# An antibody Fv against ferrous iron transport protein A

Target, ferrous iron transport protein A from Oscillospiraceae: MSLISLNTLAVGEKAYVSKLGFGAKDRRRMQDIGLIDGTRVECLGKAISGDPAAYLIRGAVIALRSEDAAKIAVSKI

Starting Fv: VH: EVQLQQSGTVLARPGTSVKMSCKASGYTNTNYAAHWVKQRPGQGLEWIGSIFLSLGNTNYKQKFKGKAKLTAVTSASTAYMEVNSLTNEDSAVYYCTRDYNFIPFAYWGQGTLVTVSA VL: DIQMTQTTSSLSASLGDRVTIGCRASQDSSFGVNWYQQKPDGAVRLLIYYSDELASGVPSRFSGSGSGTHFSLTISNLEQEDIGTYFCHQSGLGTETFGSGTKLEIK

Computed backbone of the complex, before any changes:
């Protein structure tokens, strides 16, 4: 199984972004924060209450809500 | 522009294997997924599986697990599919298609005709 | 498994007509629905991605709409070159699913 939702990536796991399941406006927003072709992401941590989670994306730490992360398909490394 | 060039027509005997290729040109990056799609005569399009070229990770439709094997040579931007244990049911046109900038199945090859006959 | 249903298997229309081809998904399409044209010679090209976005180089007489589980492709001002078979497609996490196709003929 090569694709999972980003929100299921465990702390310390890394993956490559494969699909963005957003409409044009939100997809542009995700690309603007660094989710572009060939982007590697790492899950750095998840809030104790569950949401949001922190991801390393092109050298920046970005918090994403689980509902947004669920729309990002990744291929775990 | 992006172009996908597939290998030529194959005439094969039952029980043998075939390996076909799909070479992309015009890509600046080889991280995009490549996909293979089967079409039997008079039938629709059926996804076989996908490969992420830079990692080699694969994903198959269940019925094709063990039947098709996807590989890639990332430096040559070339995806391959091997179909084993050929039967008449494997006679089809096989398309390769590739994502581009997160657009799914953005570019299509011309198809490879495989004919399996005794 | 996700199923994509194209109830109409073939459609006959006249030049200049407006035609609409429907597609239903068995589950919500989180990655949208895409539309492809297969010409009679077998060549396949992308027309619409993410339900309503027009692919580069595709004439504006093609449009897509829909959300959730119901989607459509509309061809306005039908031209001879539009002859072919039209497939919807849902992208997913573990599978890629095509509809059975709708063959468009010009009478």
């Amino acid at each position: 199984m090569s694709l999972i939702s980003l929100n299921t990536l465990a702390v310390g796991e890394k993956a490559y972004v494969s699909k963005l399941g957003f409409g044009a406006k939100d997809r542009r927003r995700m690309q603007d924060i660094g989710l572009i072709d060939g982007t590697r992401v790492e899950c750095l941590g998840k809030a104790i209450s569950g949401d949001p989670a922190a991801y390393l994306i092109r050298g920046a730490v970005i918090a994403l809500r689980s509902e947004d992360a669920a729309k990002i398909a990744v291929s775990k490394i | 522009e992006v172009q996908l060039q597939q290998s030529g027509t194959v005439l094969a005997r039952p029980g043998t294997s075939v390996k076909m290729s799909c070479k992309a040109s015009g890509y600046t990056n080889t991280n995009y997924a490549a996909h293979w799609v089967k079409q039997r005569p008079g039938q629709g399009l059926e996804w076989i599986g996908s490969i992420f070229l830079s990692l080699g990770n694969t994903n198959y439709k269940q019925k094709f697990k063990g039947k098709a094997k996807l590989t890639a040579v990332t430096s040559a931007s070339t995806a391959y599919m091997e179909v084993n244990s050929l039967t008449n049911e494997d006679s089809a046109v096989y398309y390769c298609t590739r994502d581009y900038n997160f657009i799914p199945f953005a570019y299509w090859g011309q198809g490879t005709l495989v004919t399996v006959s005794a | 498994d996700i199923q994509m249903t194209q109830t109409t298997s073939s459609l006959s229309a006249s030049l200049g007509d407006r035609v609409t081809i429907g597609c239903r998904a068995s589950q919500d399409s989180s990655f949208g629905v895409n539309w492809y044209q297969q010409k009679p010679d077998g060549a396949v090209r992308l027309l619409i991605y993410y339900s309503d976005e027009l692919a580069s180089g595709v004439p504006s007489r093609f449009s897509g709409s829909g959300s959730g589980t119901h989607f459509s492709l509309t061809i306005s001002n039908l031209e001879q070159e539009d002859i072919g078979t039209y497939f919807c497609h849902q992208s997913g996490l573990g599978t890629e699913t095509f509809g059975s196709g709708t063959k468009l003929e010009i009478k």

The site centred on the target strand running from Y16 to L20. In the starting complex, VH F102 lay between that strand and the target's L35–D37 loop, while CDR-H2 met Y16, S75 and K76. VL surrounded target K19 and reached R27 on a helix.

Binder residues carry a VH or VL prefix, and unprefixed residues belong to the target. Numbering is sequential along each chain. All structures and binding effects were model predictions, and experiments might show something different. Each candidate was compared with the parent sequence, the best design up to that point.

## CDR-L3 and CDR-L1 beside two target lysines

The first candidate, VL E96A in CDR-L3, was expected to weaken the complex greatly. The glutamate had formed a salt bridge with target K19, and with alanine the Fv could not be placed reliably on the target. Loss of the charge pair was a plausible cause. The parent sequence was kept.

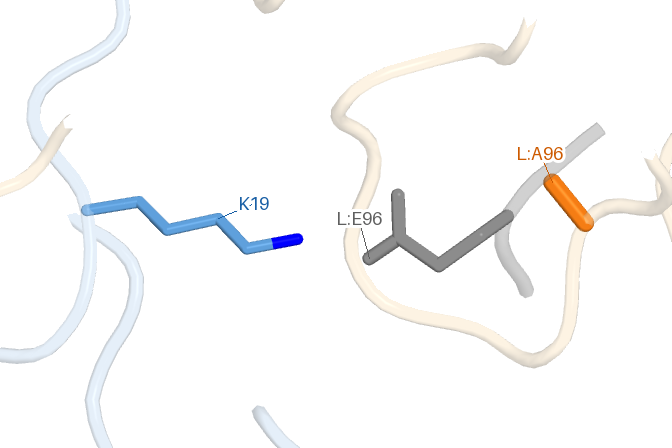
VL E96A beside target K19, with the old side chain in gray, the new one in orange and the target in blue. The close-ups each come from a single predicted structure, whose polar contacts are dashed; the text counts only contacts that most of the models share.

VL S30T in CDR-L1 likely made the Fv a tighter binder. Serine had only grazed target G21, whereas threonine rested against K71 on a helix. VL L93 also gained a backbone-to-backbone hydrogen bond with target L3. Threonine's extra methyl group may have suited the nonpolar stem of the lysine. The mutation was carried forward.

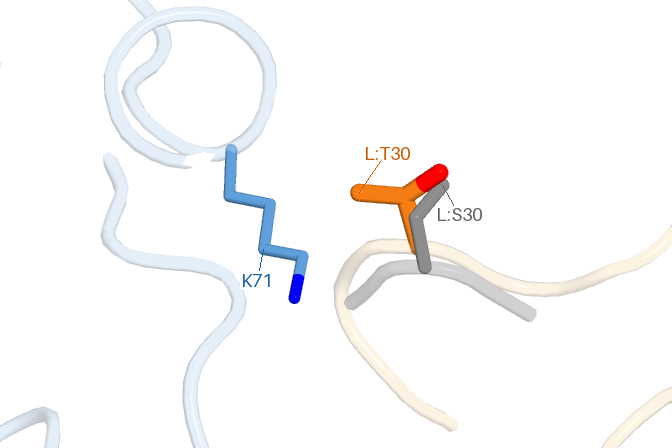
VL S30T with target K71.

## CDR-H1

Once VH N31F was made, the predicted interaction stayed about as strong as before. Asparagine had made glancing contact with target D37 and G38, and phenylalanine merely brushed D37, apparently finding little surface to cover. The hydrogen bond between VL L93 and target L3 was lost. The mutation was not retained.

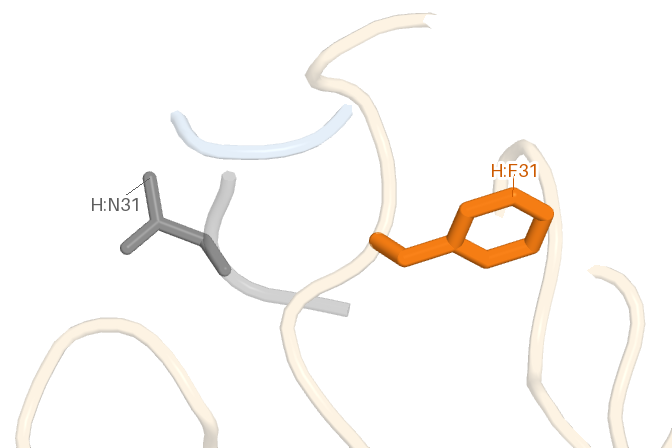
VH N31F, with the old binder laid onto the new pose and no target residue close enough to draw.

As for VH N29S and VH A33Q, made together, the Fv was predicted to bind better. VH position 29 had no stable contact before or after. At VH position 33, where alanine had also lacked one, glutamine reached target L3 and hydrogen-bonded to S18. Elsewhere, VH F52 gained contact with Y16, VH L55 met S75, and VL S91 hydrogen-bonded to K19, although the backbone bond between VL L93 and target L3 disappeared. Glutamine's reach and polar tip offered an explanation, but neither mutation was tested alone. Both entered the parent sequence.

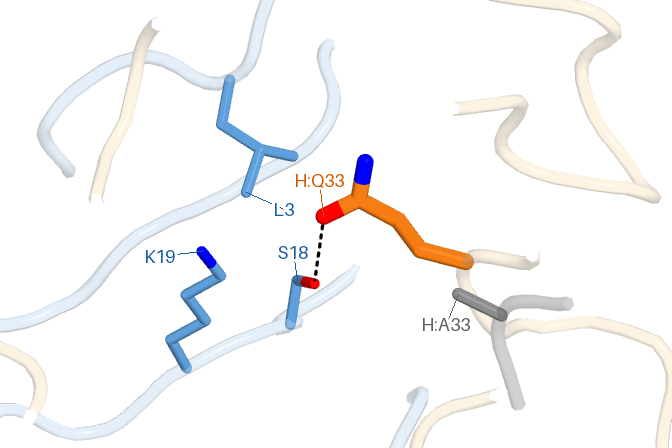
VH A33Q with target L3, S18 and K19.

## The CDR3 loops at the centre of the site

VL S91D in CDR-L3 was expected to weaken the complex. Serine's hydrogen bond to target K19 gave way to a salt bridge and close packing against that lysine. New hydrogen bonds formed elsewhere, but VH F52 traded Y16 for S18, VH Q33 left target L3, and VH L55 left S75. With VL E96 already serving K19, a second carboxylate may have added too little to offset the rearrangement. Serine was kept.

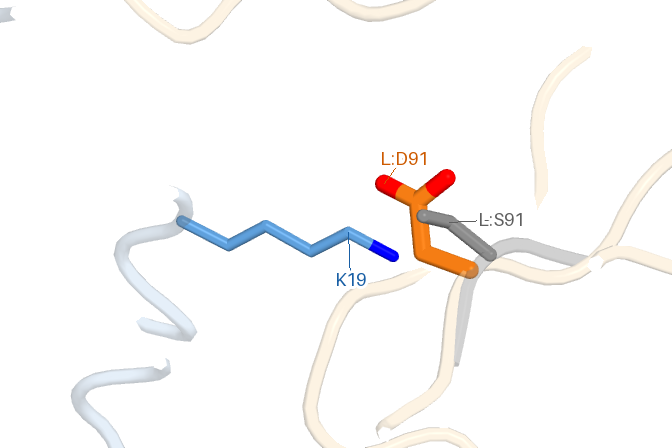
VL S91D with target K19.

VH N101R in CDR-H3 likely made the Fv a looser binder. The asparagine's backbone had hydrogen-bonded to target D37, whereas arginine only skimmed Q31 and D37. No salt bridge appeared despite the opposite charges, and the longer side chain may have displaced the backbone. The candidate was dropped.

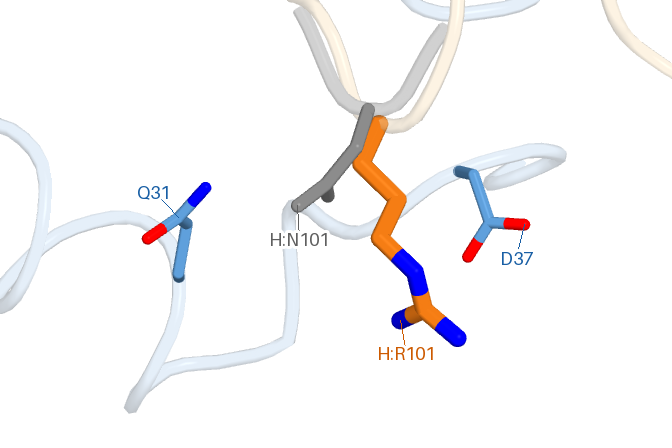
VH N101R with target Q31 and D37.

Once VH F102I was made, the modelled interaction was undermined. This CDR-H3 phenylalanine had nestled among target V17 to L20, Q31 and L35 to D37. Isoleucine held L20, Q31, I36 and D37 but lost V17, S18, K19 and L35. Hydrophobicity alone seemed insufficient where a broad ring had spanned strand and loop. Phenylalanine stayed.

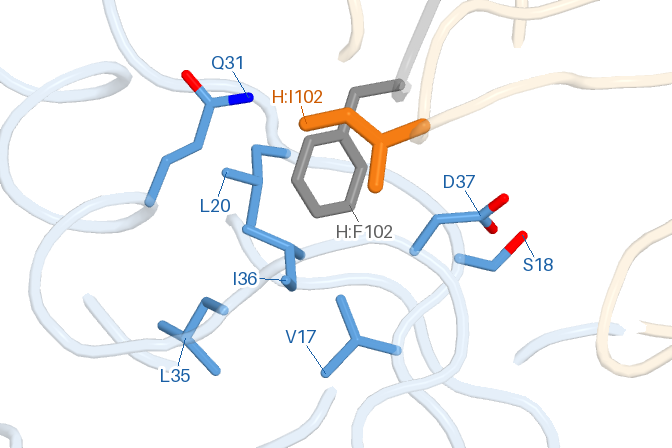
VH F102I with target V17, S18, L20, Q31, L35, I36 and D37.

## The VH loops along target Y16 to S18

As for VH N31M in CDR-H1, the Fv ended up with worse predicted binding. In the current parent sequence, asparagine lay against target Y16 and G38 and hydrogen-bonded to the G38 backbone. Methionine kept the packing but could not donate that bond, a likely part of the cost. Contacts from VH Q33 to target L3, VH F52 to Y16 and VH L55 to S75 also went. The mutation was discarded.

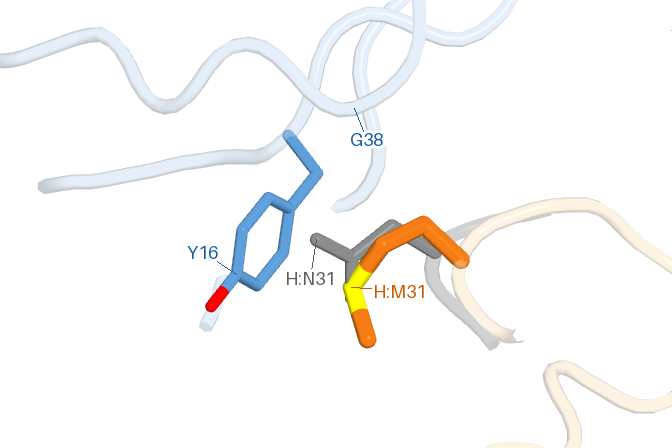
VH N31M with target Y16 and G38.

VH F52W in CDR-H2 was expected to weaken the complex severely. Phenylalanine had sat against the target strand residues Y16 and S75. Tryptophan kept both and added V17 and S18, but VH L55 lost S75 and I77, and VH Q33 lost target L3. The larger ring may have gained its contacts by crowding out its neighbours. It was not adopted.

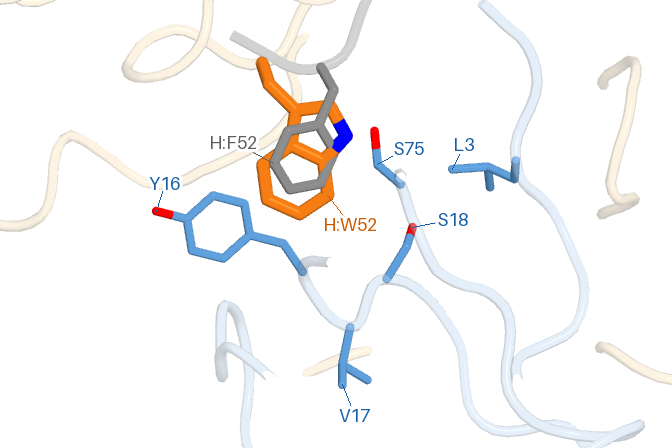
VH F52W with target L3, Y16, V17, S18 and S75.

VH F52Y likely gave a looser binder than the parent sequence. Firm contact with target Y16 and S75 became faint contact with V17, D37, G38 and S75. VH N31 lost its bond to G38, VH Q33 left target L3, and VH L55 left S75. Even an added hydroxyl seemed hard to accommodate, and the candidate was set aside.

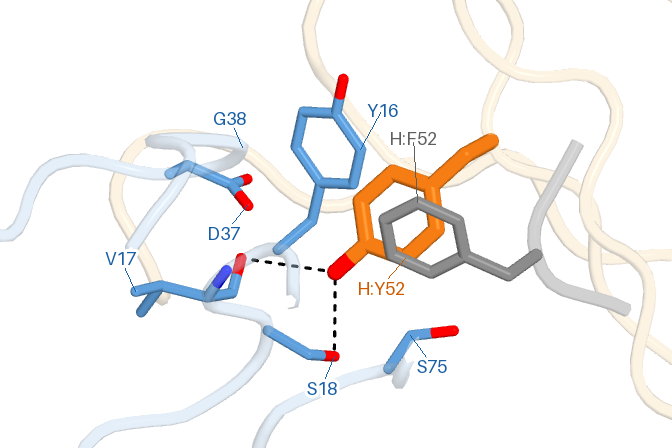
VH F52Y with target Y16, V17, S18, D37, G38 and S75.

Once VH F52S was made, the computed interaction weakened. Serine made no lasting contact where the ring had met target Y16 and S75, and VH Q33 and VH L55 again lost packing. New hydrogen bonds to target Q31 and A24 elsewhere apparently did not compensate. With both larger and smaller replacements faring worse, phenylalanine seemed to fit best and was kept.

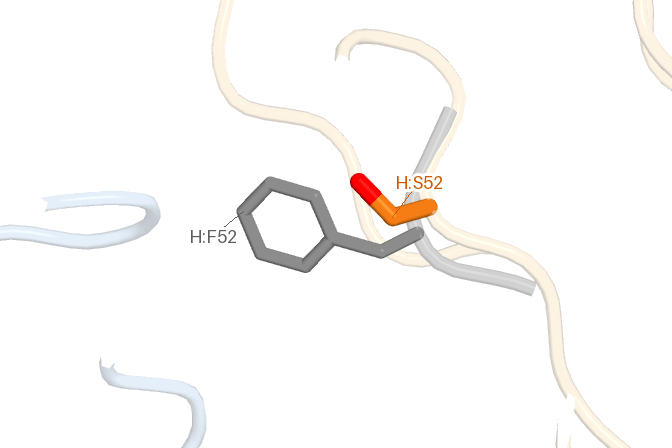
VH F52S, with the old binder laid onto the new pose and no target residue close enough to draw.

As for VH D99G in CDR-H3, the Fv was predicted to bind worse. Aspartate had only brushed target S18, and glycine had no stable contact, so direct contacts explained little. VL L93 regained its bond to target L3, but VH Q33 and VH L55 lost packing. Glycine may have loosened a loop that supported them. The parent sequence stood.

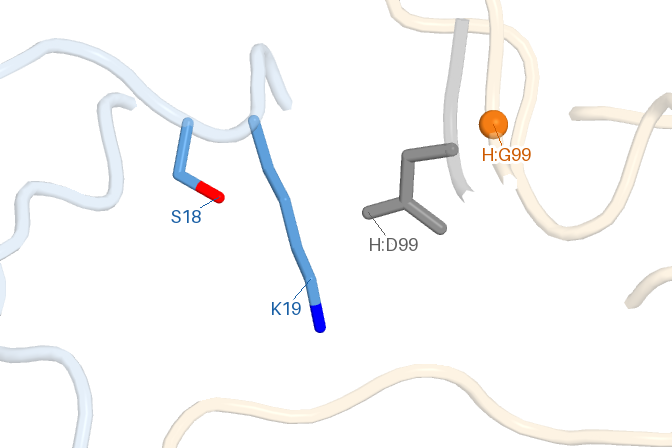
VH D99G with target S18 and K19.

## CDR-L3 and CDR-H1 across the site

VL G92E in CDR-L3 was expected to strengthen the complex. Glycine and glutamate both hydrogen-bonded to target K19 through their backbone, and no new salt bridge formed. VL E53 gained contact with A24, while VH N57 lost its hydrogen bond to S75. These contacts did not clearly explain the gain, though a stiffer loop or more negative charge near K19 might have helped. The mutation joined the parent sequence.

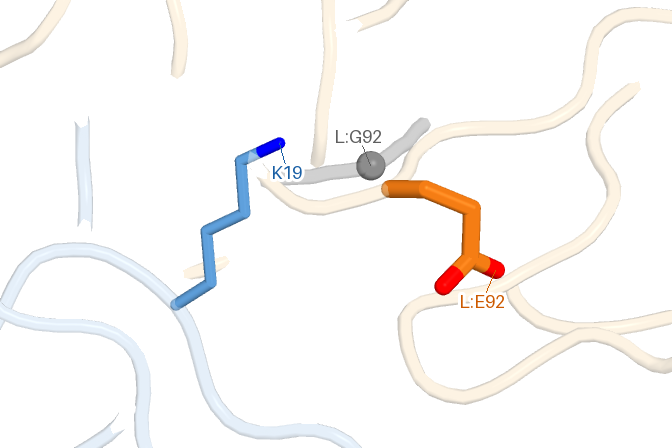
VL G92E with target K19.

VH N31F together with VL G94V likely left the Fv neither tighter nor looser. Phenylalanine kept asparagine's packing against target Y16 and G38 but lost the G38 hydrogen bond. In CDR-L3, valine lightly touched target L3 and K19, where glycine had made no stable contact. The VL L93 backbone gained a bond to K19, and the VH N101 backbone lost its bond to D37. Neither mutation was kept.

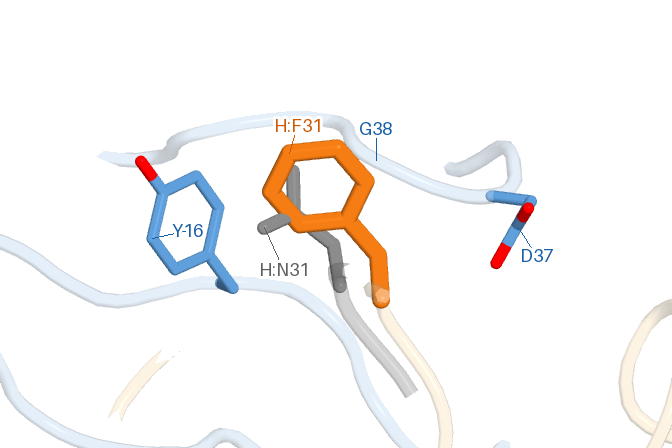
VH N31F in the double mutant, with target Y16, D37 and G38.

Once VH N31F was made alone in the same parent sequence, the predicted interaction was badly undermined. The packing against target Y16 and G38 and the G38 hydrogen bond all vanished, leaving a faint touch on D37, although VH N57 recovered its bond to S75. This suggested that VL G94V had cushioned the mutation in the previous candidate. The first VH N31F candidate had perhaps been neutral because asparagine then had little contact to lose. Asparagine was retained.

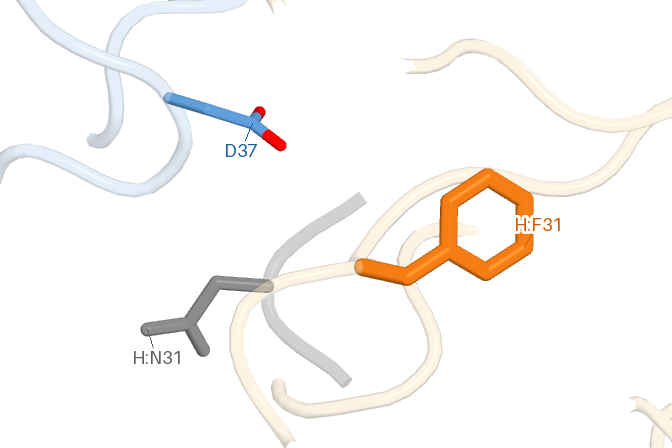
VH N31F with target D37, the old binder laid onto the new pose.

## The whole interface

The best design carried VH N29S, VH A33Q, VL S30T and VL G92E. It was predicted to bind far better than the starting Fv, with a confidently modelled interface.

Final Fv: VH: EVQLQQSGTVLARPGTSVKMSCKASGYTSTNYQAHWVKQRPGQGLEWIGSIFLSLGNTNYKQKFKGKAKLTAVTSASTAYMEVNSLTNEDSAVYYCTRDYNFIPFAYWGQGTLVTVSA VL: DIQMTQTTSSLSASLGDRVTIGCRASQDSTFGVNWYQQKPDGAVRLLIYYSDELASGVPSRFSGSGSGTHFSLTISNLEQEDIGTYFCHQSELGTETFGSGTKLEIK

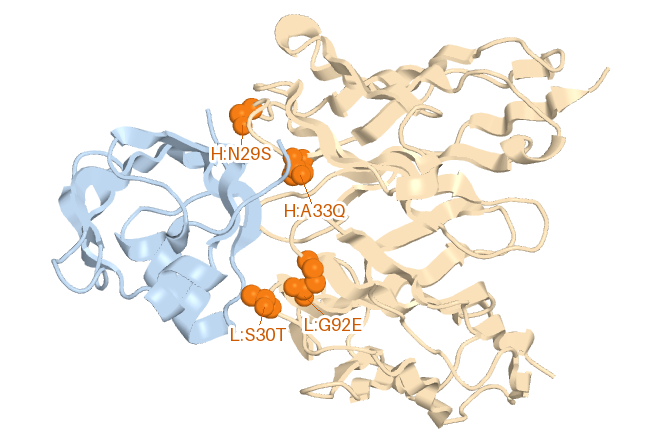
The final complex, with the target in pale blue, the binder in pale orange and side chains that differ from the start as orange spheres.

The predictions favored phenylalanine at VH 102, spanning the target's V17–L20 strand and L35–D37 loop, and at VH 52, sharing Y16 and S75 with VH L55. Around target K19, they favored an acidic partner at VL 96, a small neutral hydroxyl at VL 91 and glutamate over glycine at VL 92. Threonine at VL 30 suited K71, and an amide at VH 31 suited the G38 backbone. VH S29 and VH Q33 were favored as a pair, though neither was among the final contacts. VL F31, VL Y50 and VL L93 supplied further packing and VL E53 paired with R27, but these were never varied.

The predictions argued against removing the VL E96 charge, replacing either VH phenylalanine with the residues tried, or putting glycine at VH 99. They also disfavored a lone hydrophobic substitution at VH 31 once its hydrogen bond had formed, and charges at VL 91 or VH 101 that merely looked complementary. Extra contacts at one position tended not to pay when the surrounding VH contacts were lost.